User: The target is a PH domain-containing protein from Candidatus Uhrbacteria: MDSTKQFFLTAQDSIEEFNQWVRWVQPKALVDHICFKCEDTEEFERLRTMFEAESQYSYQSIISGRRILIVKFLEPLQTGLGDVWFLELSDQKLDGSQTSGFDHIEMYPMEETLESLVEELRAKGMHFAIVERPHHTTYDFELGSGFKVRLEPEALIEKIQREEM

The starting nanobody is: QVQLVESGGGLVQSGDSLRLSCTASGRLSSFSELGWYRQAPGKRRELVADIFPGGLAFYADSVKGRFTISRDNTKDTVYLQMNSLKPEDTAVYYCNAIEKRSNEQYWGKGTQVTVSS

Structure prediction before any mutation:
Amino acid sequence: MDSTKQFFLTAQDSIEEFNQWVRWVQPKALVDHICFKCEDTEEFERLRTMFEAESQYSYQSIISGRRILIVKFLEPLQTGLGDVWFLELSDQKLDGSQTSGFDHIEMYPMEETLESLVEELRAKGMHFAIVERPHHTTYDFELGSGFKVRLEPEALIEKIQREEM
Amino acid sequence: QVQLVESGGGLVQSGDSLRLSCTASGRLSSFSELGWYRQAPGKRRELVADIFPGGLAFYADSVKGRFTISRDNTKDTVYLQMNSLKPEDTAVYYCNAIEKRSNEQYWGKGTQVTVSS
Repeated sequence: MDSTKQFFLTAQDSIEEFNQWVRWVQPKALVDHICFKCEDTEEFERLRTMFEAESQYSYQSIISGRRILIVKFLEPLQTGLGDVWFLELSDQKLDGSQTSGFDHIEMYPMEETLESLVEELRAKGMHFAIVERPHHTTYDFELGSGFKVRLEPEALIEKIQREEM
Repeated sequence: QVQLVESGGGLVQSGDSLRLSCTASGRLSSFSELGWYRQAPGKRRELVADIFPGGLAFYADSVKGRFTISRDNTKDTVYLQMNSLKPEDTAVYYCNAIEKRSNEQYWGKGTQVTVSS
């Protein structure tokens, strides 16, 4: 992988699957970011170096014991729920549990509470895995490929600010 | 509708400082992101600095260490402190905001900064 254009091409199947889901469900939500998980530090360093050269900016932080690179794209990834300007690039977790690839797209409620959005989607047949985190709870729904839609009450940047304080 | 009004531009000499202000017609807390962009003649609009509600800020490489973005929620104003100005900083500077609830993007009309050598 030798450019951000090639990296975005590898996301196309996941984005199209998300778009089909959006067309069917019409969620009252806003997109925040897309997440790519690295299987090892070599993959993380290669992608970090690429995005340091080919982004509006990138920012490295530590979240839950591993490096996270936040990338603001030069051009957004277009989705059926709006433009995605941010990538969360995750180094491998300490327990080694990550497999390389696009893991999830994250969204938050447009006008209602997180609980209200969850109930809206449950009424449409979605079944969420509930993930408890030190500062908040997330709700994950797997699409057919295993690519996930993640619901959170807060934007990625707010999470980073809390974790670094 | 949200309005963003920039001020503080002008003609200065290389090495001088300027502070730009951007005042919003609504509360800054309603935005998920606030920023400054600039456009020089013949170039595309580019990010200068971005700031988030908790104060975390990001900068273009060309301005790191010289420019500082900040916000004052009590005055609903975002600032860009520009130090050690260079002729290459000459541009129209635009304030930008993204509203949380609508995800709509708003732009000011811009303020001209001209740095003479």

Which site are we considering?

Model: A target surface with aromatic Y57, Y59, W85, F86 and Y108, charged K72 and E111, and a helix including I157, E158 and Q161. Numbering is sequential along each chain, not an antibody scheme. All structures and outcomes here are computed, not measured.

User: Round 1 puts E33L in the binder's CDR1 and D50V, G54T and F58W in CDR2. Does that cost any binding?

Model: The starting design has no reliable pose, so its contacts are unknown. Yes, predicted binding drops. This more hydrophobic version cannot be placed confidently either.

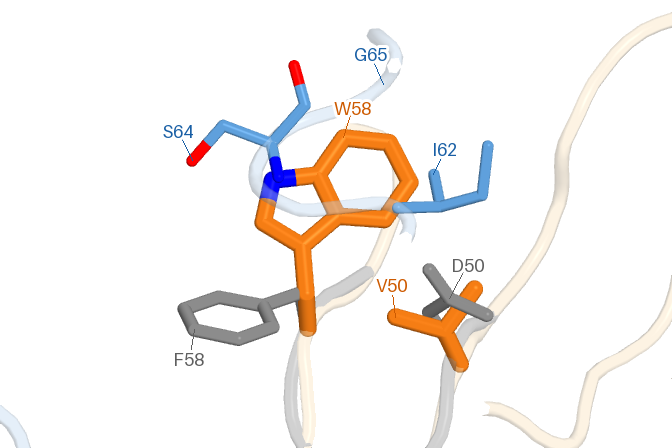
Binder F58W and D50V with target I62, S64 and G65, the old binder overlaid on the new pose (old side chains gray, new orange, target blue). Only one of the repeated predictions is pictured each time, with dashes for its possible hydrogen bonds; the text goes by what most predictions agree on, which may be fewer bonds.

User: Are D50N and F52M neutral for binding?

Model: No, they are predicted to be detrimental. CDR2 loses a charge and an aromatic ring, and the pose remains uncertain.

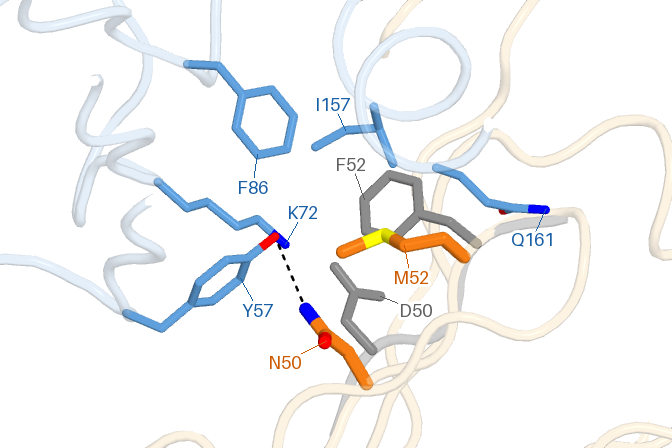
Binder F52M and D50N with target Y57, K72, F86, I157 and Q161.

User: True or false: L56Q and F58G in CDR2, with R101I and N103I in CDR3, would cost binding.

Model: True, modelled binding falls. Hydrophobic bulk shifts from CDR2 to CDR3, but no dependable contacts explain the result.

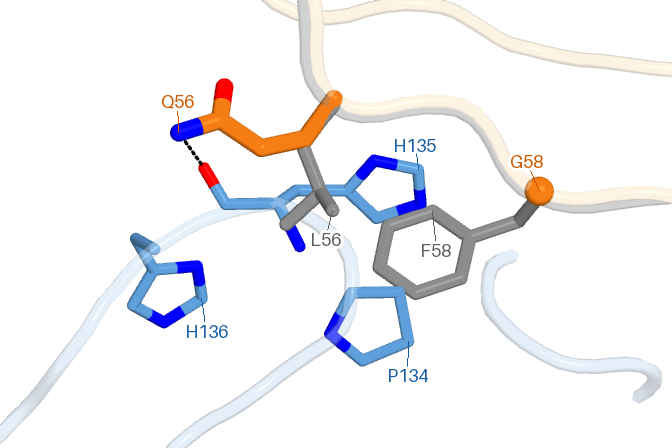
Binder L56Q and F58G, overlaid on the new pose, with target P134, H135 and H136.

User: Do D50W and F52V cost us anything?

Model: Yes, predicted binding weakens. CDR2 gains an aromatic side chain at one position and loses one at another, without settling on the target.

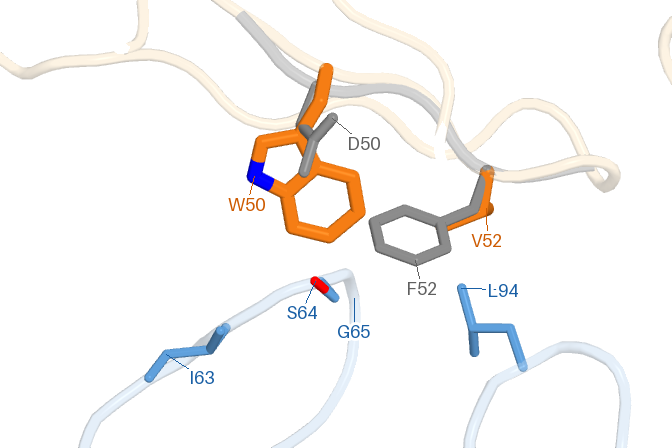
Overlay of binder D50W and F52V with target I63, S64, G65 and L94.

User: Is D50Y with P53G neutral?

Model: No, it is computed to be harmful. Replacing proline with glycine may loosen CDR2, though the pose is too uncertain to tell.

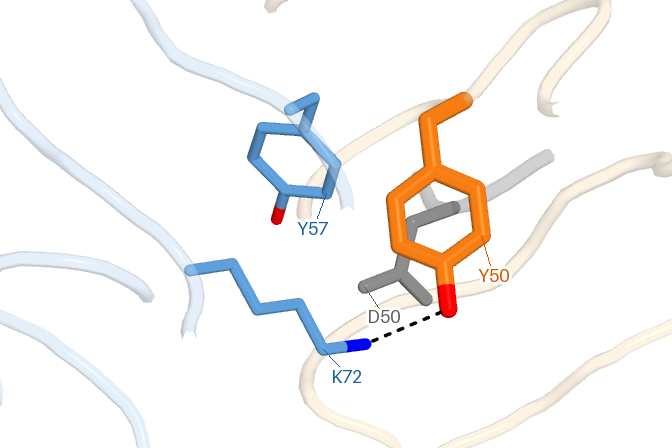
Binder D50Y with target Y57 and K72.

User: True or false: D50Y, F52Y, F58V and R101S would weaken binding.

Model: True, in the prediction. They add hydroxyls and remove charges, and no clear pose emerges.

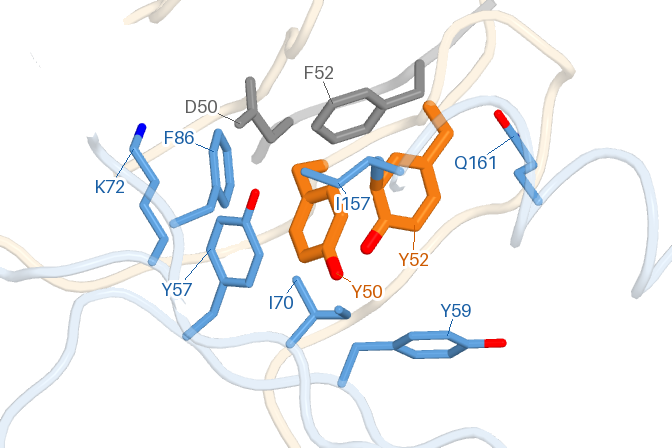
Binder F52Y and D50Y with target residues including Y57, Y59, K72 and F86.

User: Is there a cost to L56E with N103I?

Model: Yes, expected binding declines. CDR2 becomes more acidic and CDR3 more hydrophobic, with the placement still unresolved.

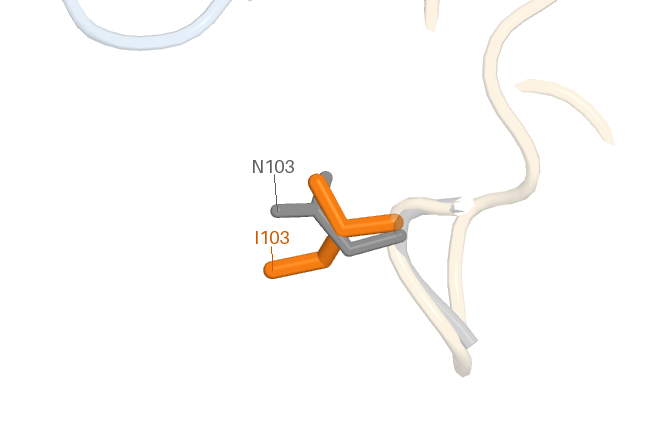
Overlay of binder N103I, with no target residue close enough to draw.

User: Are D50W, G54S, G55F and F58Q neutral together?

Model: No, they are modelled as detrimental. Losing both glycines could strain the CDR2 turn, but no trustworthy pose supports that guess.

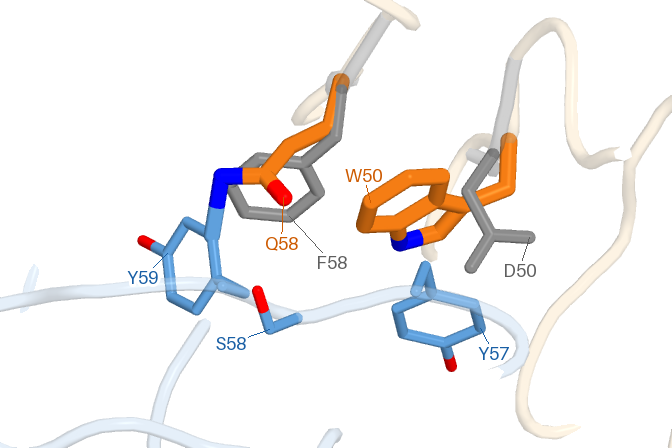
Overlay of binder F58Q and D50W with target Y57, S58 and Y59.

User: True or false: D50F and R101Y would cost binding.

Model: True, predicted binding is reduced. Trading these charges for rings leaves the interface undefined.

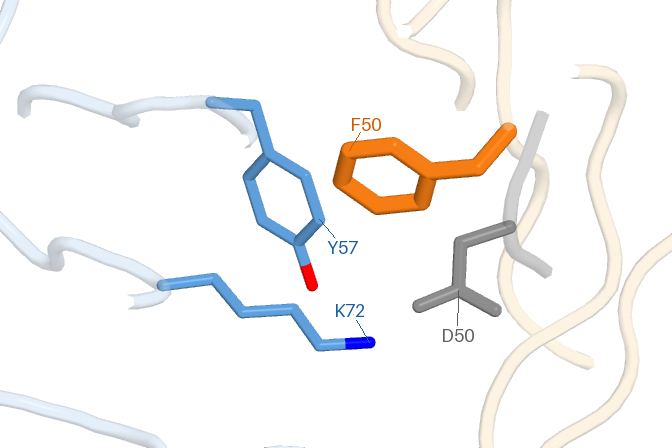
Binder D50F with target Y57 and K72.

User: Do D50L and Y59R, both in the binder's CDR2, carry a cost?

Model: Yes, computed binding falls, with no reliable contacts to say why. The starting design remains the current lead.

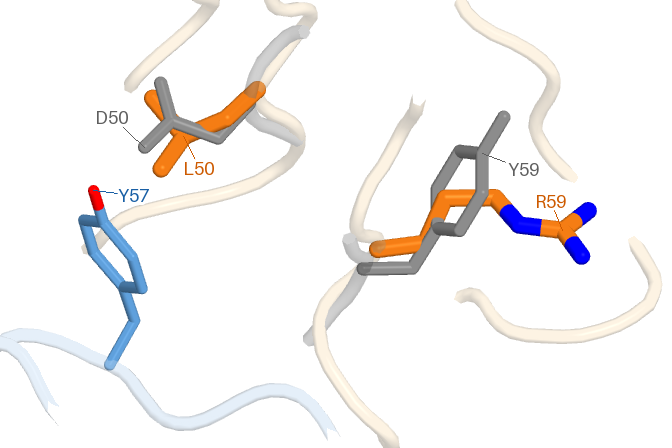
Overlay of binder D50L and Y59R with target Y57.

User: Round 11 combines L56M in CDR2 with K100R, S102G and N103G in CDR3. Is that neutral?

Model: No, it brings a large predicted gain and a defined pose. Binder M56 rests against target Y59, I157, I160 and Q161, and its backbone hydrogen-bonds to Q161. Binder R100 hydrogen-bonds to target Y108, while the backbones of G102 and G103 bond to the target's D83 backbone and to W85, respectively.

Flexible methionine plausibly fits the nonpolar patch, and the glycines may let CDR3 bend close, but no substitution can be credited alone. All four carry forward in the current lead.

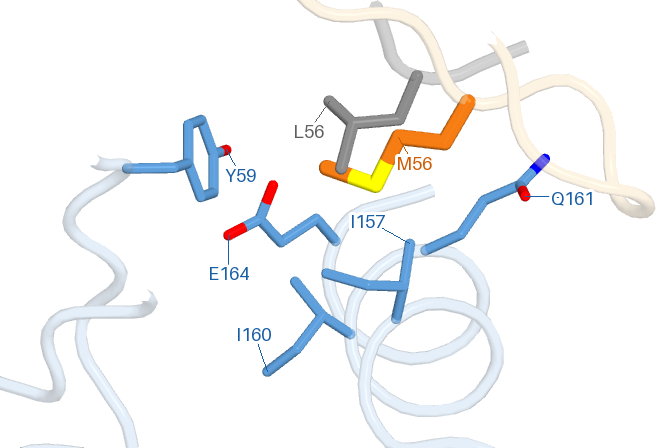
Binder L56M with target Y59, I157, I160, Q161 and E164.

User: True or false: R100Y and G102D, replacing the partners of target Y108 and D83, would cost binding.

Model: True, predicted binding falls sharply, and the pose becomes uncertain again. Tyrosine may not reproduce arginine's hydrogen bonding, and aspartate could restrict the loop or repel target D83. Neither is kept.

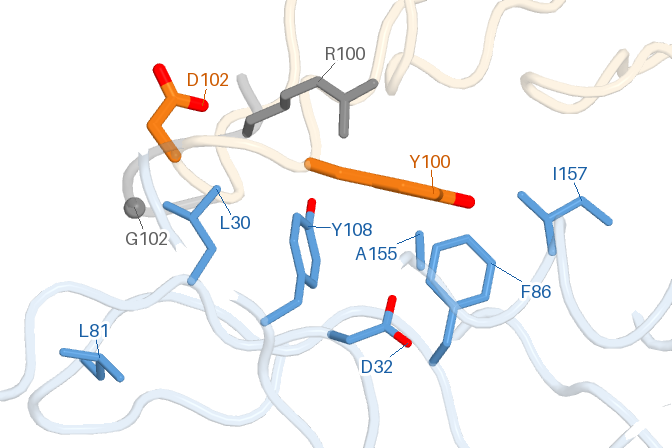
Binder R100Y and G102D with target residues including L30, D32, F86 and Y108.

User: In CDR1, S32 has no steady target contact, while E33 touches target F86 and forms a salt bridge with K72. Do S32M and E33V cost anything?

Model: No, modelled binding improves. Binder M32 now lies against target F86, which V33 only grazes. The salt bridge from position 33 is gone, but binder R100 gains one with target E158. That pairing and methionine's contact with the ring may outweigh the loss. Both substitutions join the current lead.

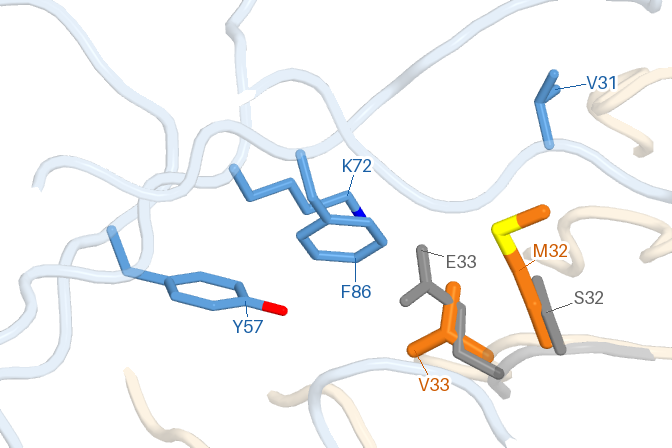
Binder E33V and S32M with target V31, Y57, K72 and F86.

User: Binder R100 engages target Y108 and E158, while R101 lies along target L30 and M110 and pairs with E111. Is R100I with R101Y neutral?

Model: No, it is predicted to be detrimental. Binder I100 merely brushes target V31, D32, A155 and E158. Binder Y101 contacts target L30, D32, Y108 and A155, hydrogen-bonding to the A155 backbone, and binder G102 gains a backbone bond with target V31. These contacts apparently cannot make up for the lost salt bridges, so the arginines stay.

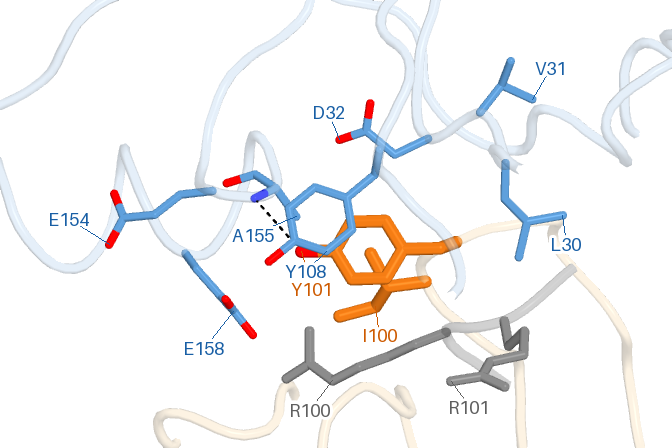
Overlay of binder R101Y and R100I with target residues including L30, D32, Y108, A155 and E158.

User: Binder M56 touches target Y59, I157 and Q161, and binder I98 touches target W85. R101 and G102 keep their partners. True or false: M56E, I98L, R101N and G102T would cost binding.

Model: True, the predicted loss is large, and the pose changes. Binder E56 and N101 graze target W24 and G144, respectively. Binder L98 meets target E17, and T102 forms a backbone bond with target S145. A charge facing a nonpolar patch, a lost salt bridge or a stiffer loop could each disfavor the earlier pose. The current lead stands.

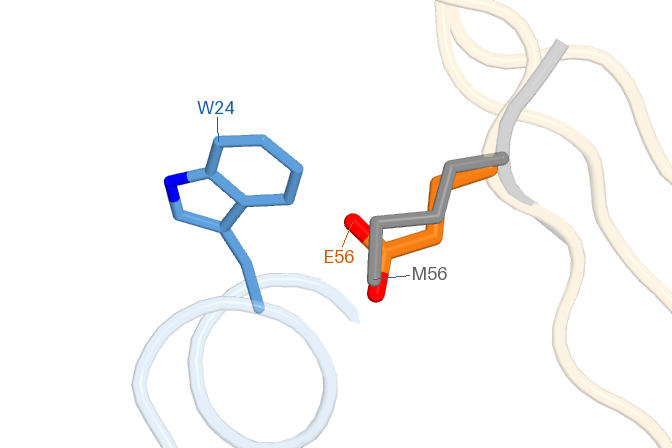
Overlay of binder M56E with target W24.

User: Binder G54 hydrogen-bonds through its backbone to target Q161, and E104 in CDR3 has no consistent contact. Do G54L and E104R cost us anything?

Model: No, predicted binding rises. Binder L54 keeps that bond and leans against target Q161 and R162. Binder G55 gains a backbone bond to target Q161, and M56 reaches target M165. Fuller coverage of the helix is a likely reason, though R104, still without a steady contact, could help through its charge. Both are kept.

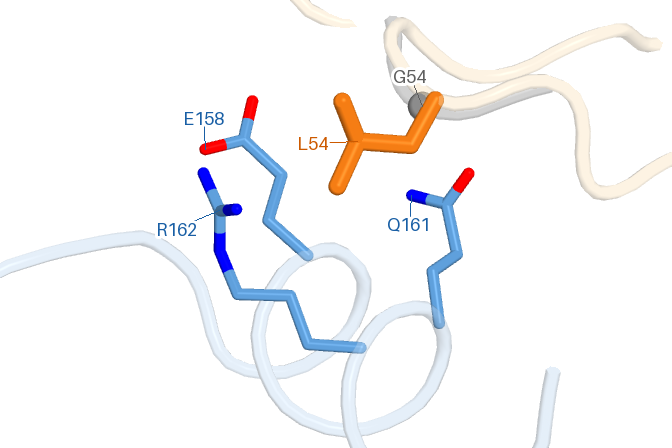
Binder G54L with target E158, Q161 and R162.

User: Which design is best overall?

Model: The one carrying S32M, E33V, G54L, L56M, K100R, S102G, N103G and E104R. It has a confidently modelled interface and is predicted to bind far better than the start: QVQLVESGGGLVQSGDSLRLSCTASGRLSSFMVLGWYRQAPGKRRELVADIFPLGMAFYADSVKGRFTISRDNTKDTVYLQMNSLKPEDTAVYYCNAIERRGGRQYWGKGTQVTVSS

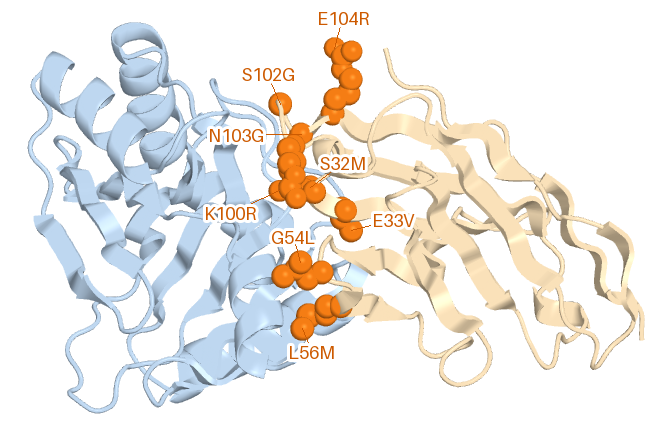
The final complex, with the target pale blue, the binder pale orange and side chains that differ from the start as orange spheres.

User: What does this target want from a binder?

Model: The predictions favor a CDR3 with arginines at 100 and 101 to pair with target E158 and E111, and glycines at 102 and 103 for backbone bonds to target D83 and W85. Binder I98 and Q105 also cover that tryptophan.

They favor nonpolar side chains at binder 54 and 56, around target Q161, and methionine at 32 against target F86. Among the unchanged residues, binder F52 meets target Y57, F86 and I157, and binder F58 meets target Y57 and Y59. Binder D50 hydrogen-bonds to target Y57 and forms a salt bridge with K72. From the framework, Y37 engages target Q56 and K72, and L47 touches target Y57.

The predictions argue against replacing binder D50, F52, F58 or R101, and against acids at 56 or 102. Every such variant fared worse, though each carried other substitutions, so these individual preferences remain inferences.